Reading an antibody interface on PTS galactitol transporter subunit IIB

The antibody Fv studied here covers a patch of PTS galactitol transporter subunit IIB where helical turns meet a short glycine-isoleucine-glycine loop. All structures and binding effects described below are inferred by computation, and none has been measured.

Target sequence: MKKGLIVCGTGVATSTVVLGKVKEYLSKENLISQVELHQANISDAHSRSDDYAFIVSTTIVPDDWKENVIDGVPLLTGIGTDEVYLKIKDKLM

Starting Fv: VH: QITLKESGPTLVKPTQTLTLTCSFSGFSLTEFGLGVGWIRQPPGKALEWLALILWNDNKAHTTSLKTRLTISKDTSKNQVVLTMTNMDPVDTATYYCARTTVDIESLSRALDIWGQGTTVTVSS VL: ELVLTQPPSVSAAPGQKVTISCSGSSSNIGENAVSWYQQLPGTAPKLLIYDNSKRASGIPDRFSGSKSGTSATLGITGLQTGDEADYYCGTFDESLKAFVFGGGTELTVL

Here is the predicted structure of the unmutated complex.
Amino acid sequence: MKKGLIVCGTGVATSTVVLGKVKEYLSKENLISQVELHQANISDAHSRSDDYAFIVSTTIVPDDWKENVIDGVPLLTGIGTDEVYLKIKDKLM
Amino acid sequence: QITLKESGPTLVKPTQTLTLTCSFSGFSLTEFGLGVGWIRQPPGKALEWLALILWNDNKAHTTSLKTRLTISKDTSKNQVVLTMTNMDPVDTATYYCARTTVDIESLSRALDIWGQGTTVTVSS
Amino acid sequence: ELVLTQPPSVSAAPGQKVTISCSGSSSNIGENAVSWYQQLPGTAPKLLIYDNSKRASGIPDRFSGSKSGTSATLGITGLQTGDEADYYCGTFDESLKAFVFGGGTELTVL
């Protein structure tokens, strides 16, 4: 069972939208049963970043996270969504 | 003051590739939520949105032309470039670049500042 | 067929009021905010209204916008001859993953 993290800044509504879209994608791909999805703010998540197979963030994260973080903003703009989903899928394989 | 200006050839022959450059000032395409889009208008006809590039390098193209369009940016030069392959006389139009603002909280997109446009004629 | 439908033309006398409609679908106006653009003869378009109802900087309050369901409306009161222009609605379409304009409406002030 792999773990995935959705990181929010101050906007609970935006992280909830991103979480919903990631769940929908994983369900469509029959991967939802293979992953435990968590949601946290940046301050709570920083010390535990190595515990997650992937991190999707809608906010700026520390530079030492950038190799492990997938930018989630395209799931809000509606442009560039397929690249986000591909990166998530790659982390689960 | 925010300005955008289109440049490129005003006459191209059928089958050639058109390259248009949008040079802008007063903002940077590194700023969150900003983009630059291209719109064309054939003489006497409606506006047609063509393509957009966002600050995060995400891109969108109108479906009917997506195989003919490429959009790219050079943030150090404050430029956005559109290429359109296999030009045809029906592509004769005024081409505009415009700044696009995206508000992810309201799902709002607007083309808030436009260039003056450049007219491109495709002549056989 | 156009994704966003506008009447081809509207007209009214100086001082009067007009409305211009923009009809779309659940994949565009239903889920996304509408913007409106004015194109005076021989000029580039200019943003009038964004986020359904907010006026762009410098736009007088006689221009207004609203949205209901899958339709949007631009209202112009106190018509002036300088308002003669083409008017376009625009929004993002989720199915096309692209911005779309309506076909435009020519306003004549008689």

The prefixes H: and L: mark the heavy and light chains, and unprefixed residues belong to the target. Numbering runs sequentially along each chain rather than following an antibody scheme. At the start, CDR-H3 rests on helical Leu76 and Thr77, while CDR-H2 and CDR-L3 meet Ile79 in the loop. Each round is compared with the baseline, the best design so far.

Round 1 makes the replacement L:Phe92Met in CDR-L3, where the phenylalanine lies against Gly78 and Ile79. Predicted affinity decreases sharply. The model cannot place this variant reliably, which suggests that a flexible methionine is a poor substitute for a flat ring against the loop. The starting design remains the baseline.

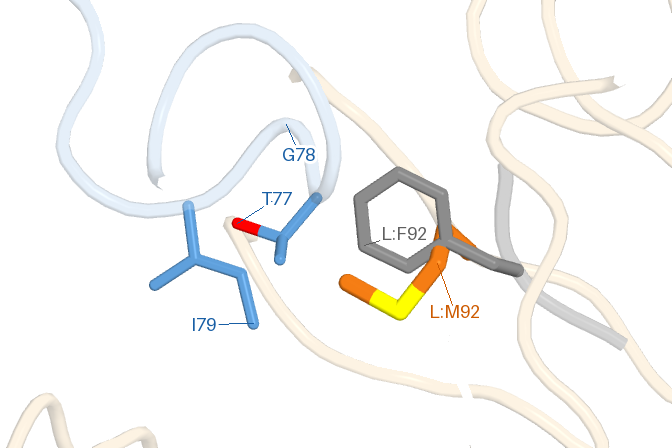
L:Phe92Met beside Thr77, Gly78 and Ile79, with the old side chain gray, the new one orange and target residues blue. Here and below, any dashes link polar atoms that lie close in one sampled model; only those that persist from model to model count as bonds in the text.

Round 2 tries L:Asn32Tyr in CDR-L1, where the asparagine has no consistent contact with the target. The variant is expected to be a stronger binder and becomes the baseline. Tyrosine only grazes Lys21 and Gly78, but neighboring L:Glu31 gains a salt bridge with Lys21. The larger side chain may help by settling its loop against the target.

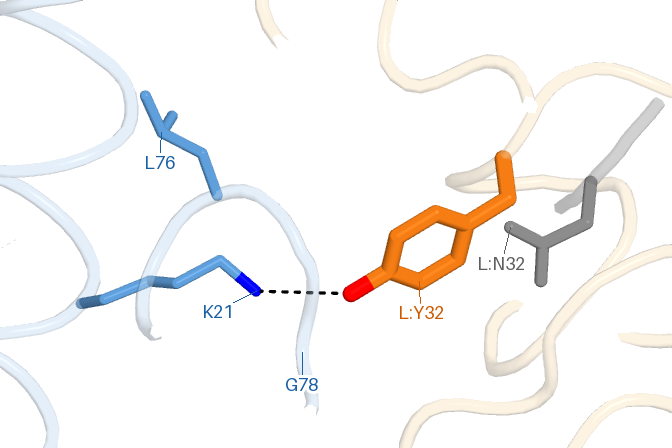
L:Asn32Tyr with Lys21, Leu76 and Gly78.

Round 3 exchanges that tyrosine, with its light touch on Lys21 and Gly78, through L:Tyr32Thr. By the model, this design is far less likely to bind. Threonine makes no lasting contact, and the L:Glu31 salt bridge disappears. A short side chain probably cannot span the gap, so tyrosine stays.

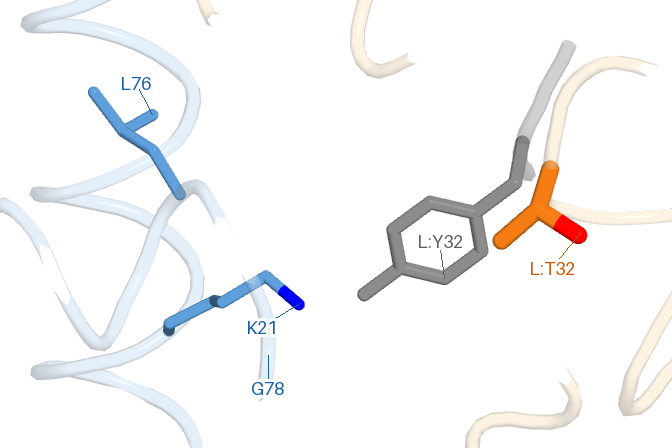
L:Tyr32Thr with Lys21, Leu76 and Gly78.

Round 4 combines H:Trp55Tyr in CDR-H2 with H:Val102Thr in CDR-H3. The tryptophan covers Val73 and Thr77, and the valine also meets Thr77. The pair is predicted to destabilize the complex greatly and is dropped. No dependable binding arrangement emerges. Shrinking the ring and swapping a methyl for a hydroxyl could each weaken nonpolar packing, but their effects cannot be separated here.

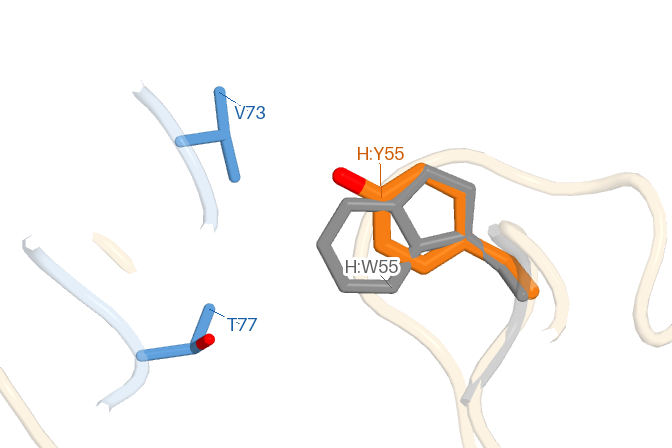
H:Trp55Tyr near Val73 and Thr77, with the variant laid onto the earlier design's pose.

Round 5 pairs H:Asn58His with H:Lys59Leu in CDR-H2. The asparagine sits against Ile79, which the lysine only brushes. Predicted affinity increases, and both replacements enter the baseline. Histidine keeps Ile79 and extends to Gly80 and Glu83, while leucine remains at the margin of Ile79. Wider coverage by the ring is a plausible reason, though neither replacement is tested alone.

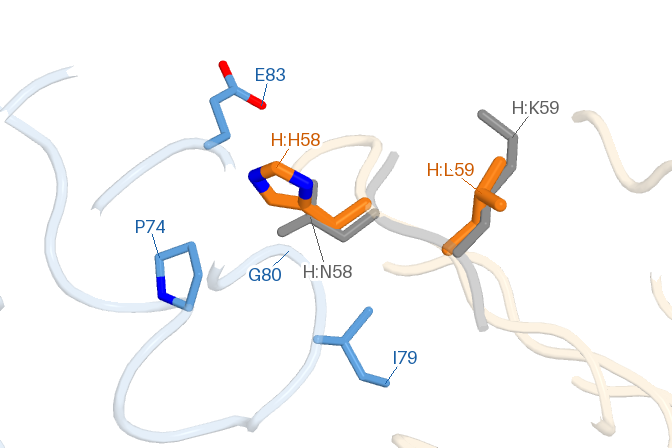
H:Asn58His and H:Lys59Leu with Pro74, Ile79, Gly80 and Glu83.

Round 6 introduces H:Leu107Thr in CDR-H3, where leucine contacts Val17 and Leu76. A weaker binder is expected, so leucine is kept. Threonine holds neither partner, and L:Lys97 loses its salt bridge with Asp82. H:Trp55 gains contact with Thr77 and H:Arg109 a hydrogen bond to the Leu76 backbone, but these apparently do not repay the lost hydrophobic packing.

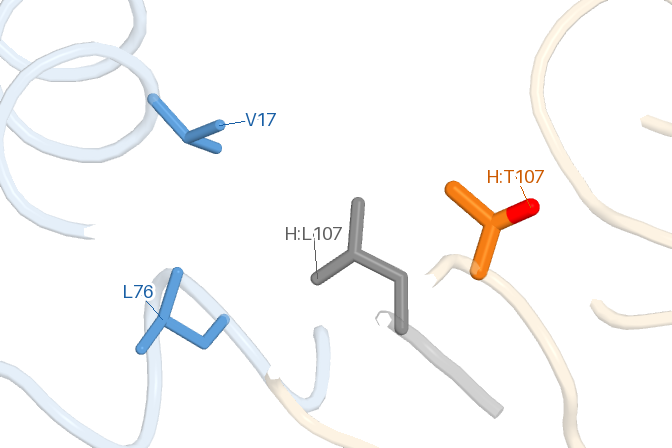
H:Leu107Thr with Val17 and Leu76.

Round 7 tests H:Ile104Asp, at another CDR-H3 residue that leans on Leu76. Predicted affinity falls steeply, and the baseline stands. The model finds no convincing placement for the variant. Burying a carboxylate against leucine would strip away its water without supplying a polar partner, a likely source of the penalty.

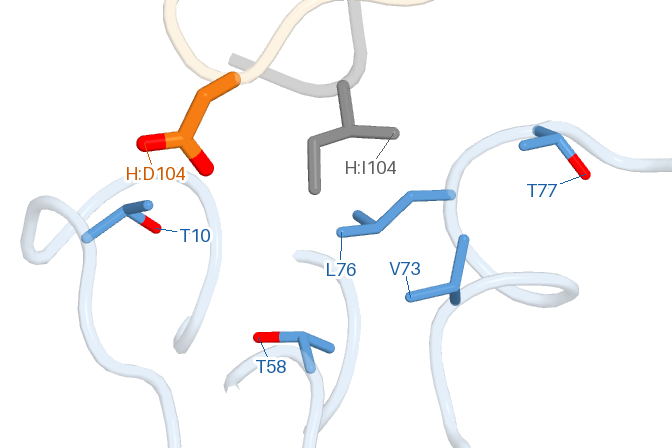
H:Ile104Asp near Val73, Leu76 and Thr77, with the variant laid onto the earlier design's pose.

Round 8 makes H:Ala60Val in CDR-H2, where the alanine methyl meets Ile79. The model rates the variant much less likely to bind, and alanine stays. The bound arrangement becomes uncertain. Since both residues are nonpolar, the probable trouble is size: there may be no room for a branched side chain.

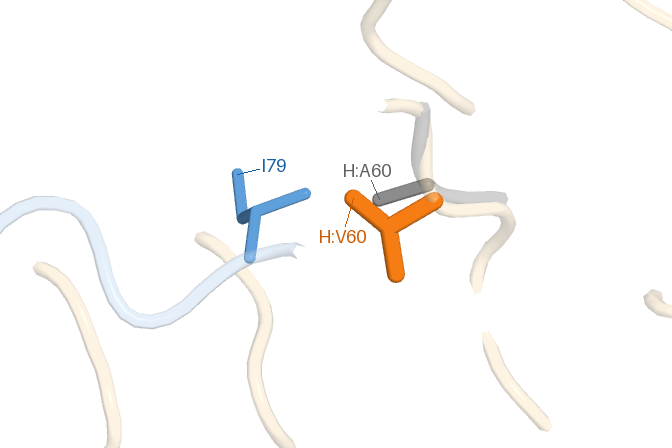
H:Ala60Val beside Ile79.

Round 9 joins H:His58Trp with H:Arg109Lys. The histidine covers Ile79, Gly80 and Glu83, while the CDR-H3 arginine lies along Thr77 and hydrogen-bonds to its backbone. Together the replacements are predicted to destabilize the complex, and neither is kept. Tryptophan adds Pro74 to the existing contacts, and lysine preserves the hydrogen bond but loses the packing. Either that loss or the bulk of tryptophan could be responsible.

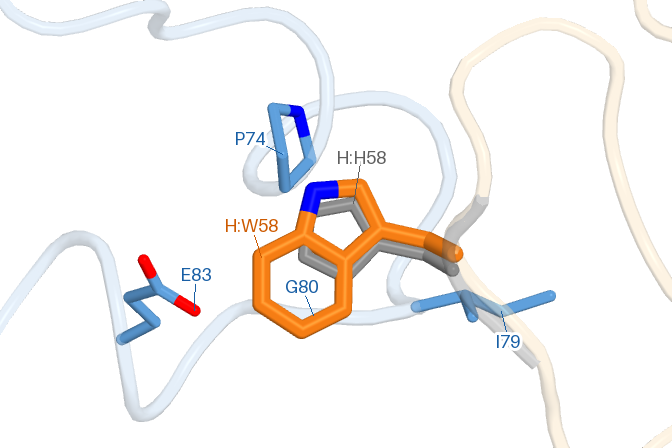
H:His58Trp with Pro74, Ile79, Gly80 and Glu83.

Round 10 applies H:Trp55His to the tryptophan resting on Val73. This variant is expected to be a much weaker binder and is set aside. As with the tyrosine-containing pair in round 4, no trustworthy complex is modelled. A smaller, more polar ring probably cannot replace the broad indole face.

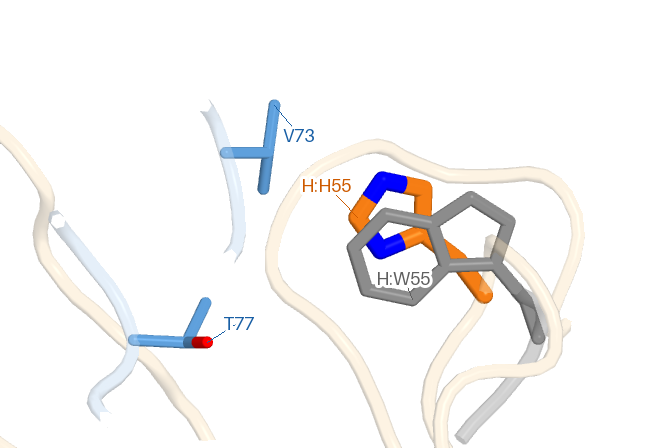
H:Trp55His with Val73 and Thr77.

Round 11 examines H:Thr101Glu, at a CDR-H3 position with no regular target contact. Predicted affinity decreases greatly, so threonine remains. Glutamate finds no target partner either, and the salt bridge between L:Lys97 and Asp82 is lost. Local contacts do not explain so large an effect, although the new charge might disturb the shape of the loop.

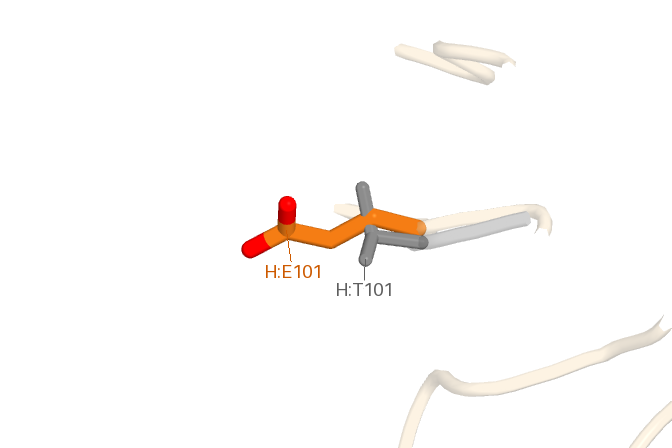
H:Thr101Glu, with no target residue close enough to be drawn.

Round 12 turns to H:Leu54His in CDR-H2, where leucine presses on Ile79. Binding is less likely, by the model, and the baseline is unchanged. Histidine touches both Ile79 and Thr77, yet its polar ring may match isoleucine less well than leucine does. An extra contact need not be a favorable one.

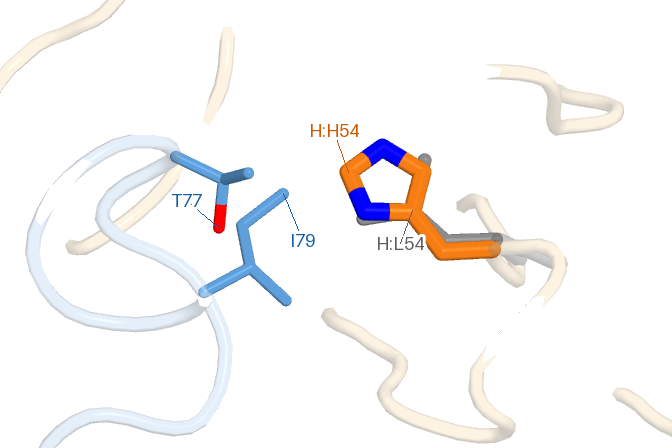
H:Leu54His with Thr77 and Ile79.

Round 13 makes H:Arg109Tyr, replacing the arginine that lies on Thr77 and bonds to its backbone. The replacement is predicted to stabilize the complex and joins the baseline. Tyrosine keeps both interactions. In addition, H:Trp55 and L:Tyr32 now pack against Thr77, and L:Tyr32 hydrogen-bonds to the Leu76 backbone. The rigid ring may organize its neighbors better than flexible arginine or lysine can.

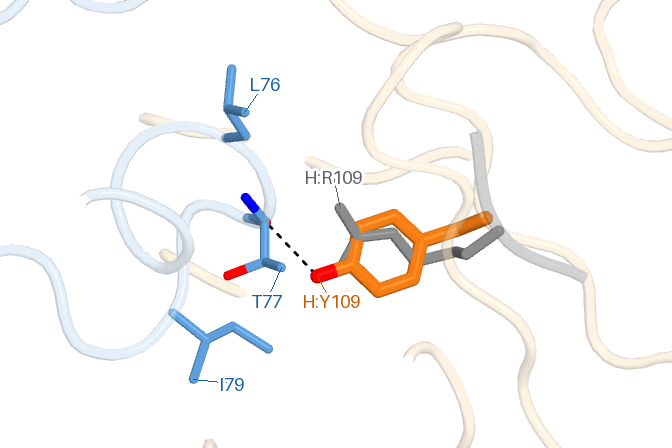
H:Arg109Tyr with Leu76, Thr77 and Ile79.

Round 14 tries H:Leu107Trp, where the baseline leucine touches Leu76. Predicted affinity decreases, and leucine is retained. Tryptophan meets Val17 instead, H:Ile104 loses contact with Val73, and L:Tyr32 lets go of Leu76 and Thr77. A new hydrogen bond from H:His58 to Glu83 and packing of H:Tyr109 on Ile79 seem insufficient compensation. Taken with the threonine result, this suggests a site sized for a medium hydrophobic residue.

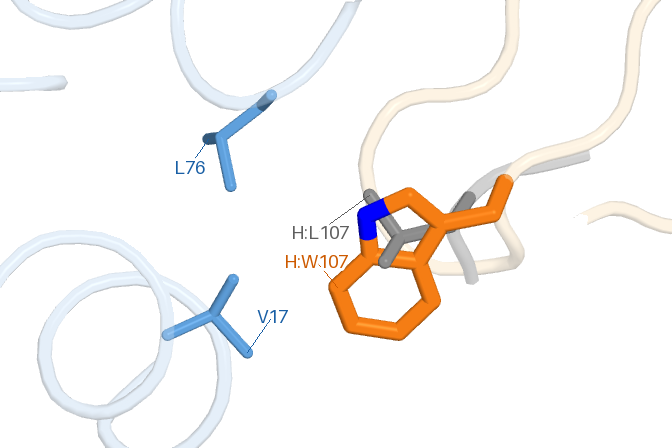
H:Leu107Trp with Val17 and Leu76.

Round 15 combines H:Glu105Thr in CDR-H3 with L:Tyr32His. The glutamate skims Thr14, while the tyrosine bonds to the Leu76 backbone and rests on Thr77. The result is expected to be a weaker binder and is not carried forward. Threonine still skims Thr14, but histidine has no stable contact. The L:Glu31 salt bridge and the contact of H:Ile104 with Val73 vanish, although H:Tyr109 gains Ile79. Losing the reach of tyrosine would fit rounds 2 and 3, but the heavy-chain replacement may also contribute.

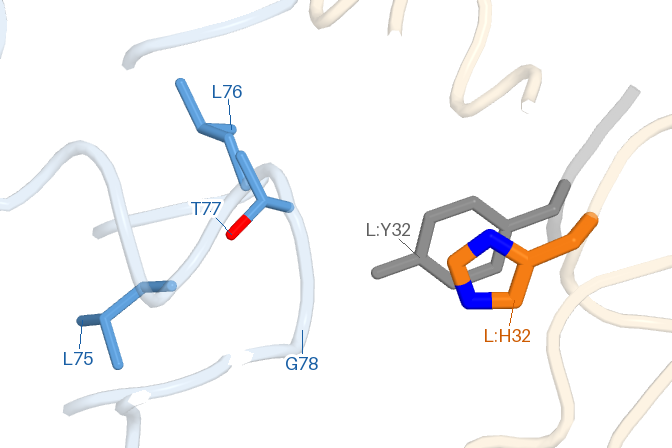
L:Tyr32His with Leu75, Leu76, Thr77 and Gly78.

The best design of the series is the round 13 baseline, carrying L:Asn32Tyr, H:Asn58His, H:Lys59Leu and H:Arg109Tyr. It is expected to be a much stronger binder than the start, and its interface is modelled with confidence.

Its sequence: VH: QITLKESGPTLVKPTQTLTLTCSFSGFSLTEFGLGVGWIRQPPGKALEWLALILWNDHLAHTTSLKTRLTISKDTSKNQVVLTMTNMDPVDTATYYCARTTVDIESLSYALDIWGQGTTVTVSS VL: ELVLTQPPSVSAAPGQKVTISCSGSSSNIGEYAVSWYQQLPGTAPKLLIYDNSKRASGIPDRFSGSKSGTSATLGITGLQTGDEADYYCGTFDESLKAFVFGGGTELTVL

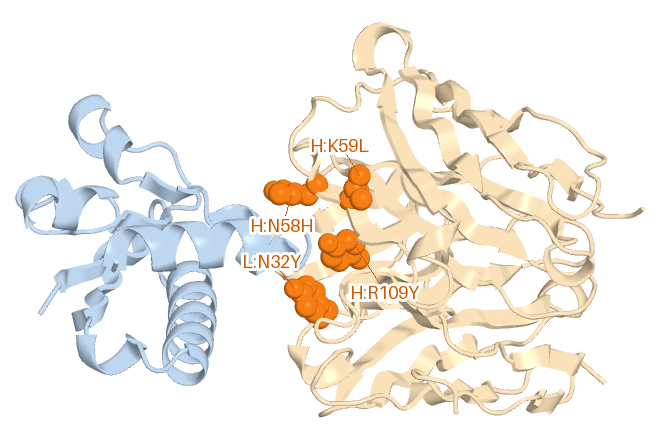
The whole final complex, with the target pale blue, the binder pale orange and side chains that differ from the start as orange spheres.

The predictions favor a binder that wraps the stretch from Val73 to Ile79 in closely fitted, mostly nonpolar side chains. Around Ile79, that means an aromatic L:Phe92, an aliphatic H:Leu54 and a small H:Ala60. H:His58, favored in company with H:Leu59, extends the coverage to Pro74, Gly80 and Glu83. Val73 and Leu76 suit the broad ring of H:Trp55 and the medium hydrophobic side chains of H:Ile104 and H:Leu107. Near Thr77, the model prefers H:Tyr109 and L:Tyr32, which both pack and hydrogen-bond to the target backbone. Charge is accommodated where it has a partner, as in the modelled salt bridges from L:Glu31 and L:Glu94 to Lys21.

The same predictions argue against acidic residues in place of H:Thr101 or H:Ile104, extra bulk at H:Ala60 or H:Leu107, and smaller or more polar substitutes for the rings and leucines that cover this patch.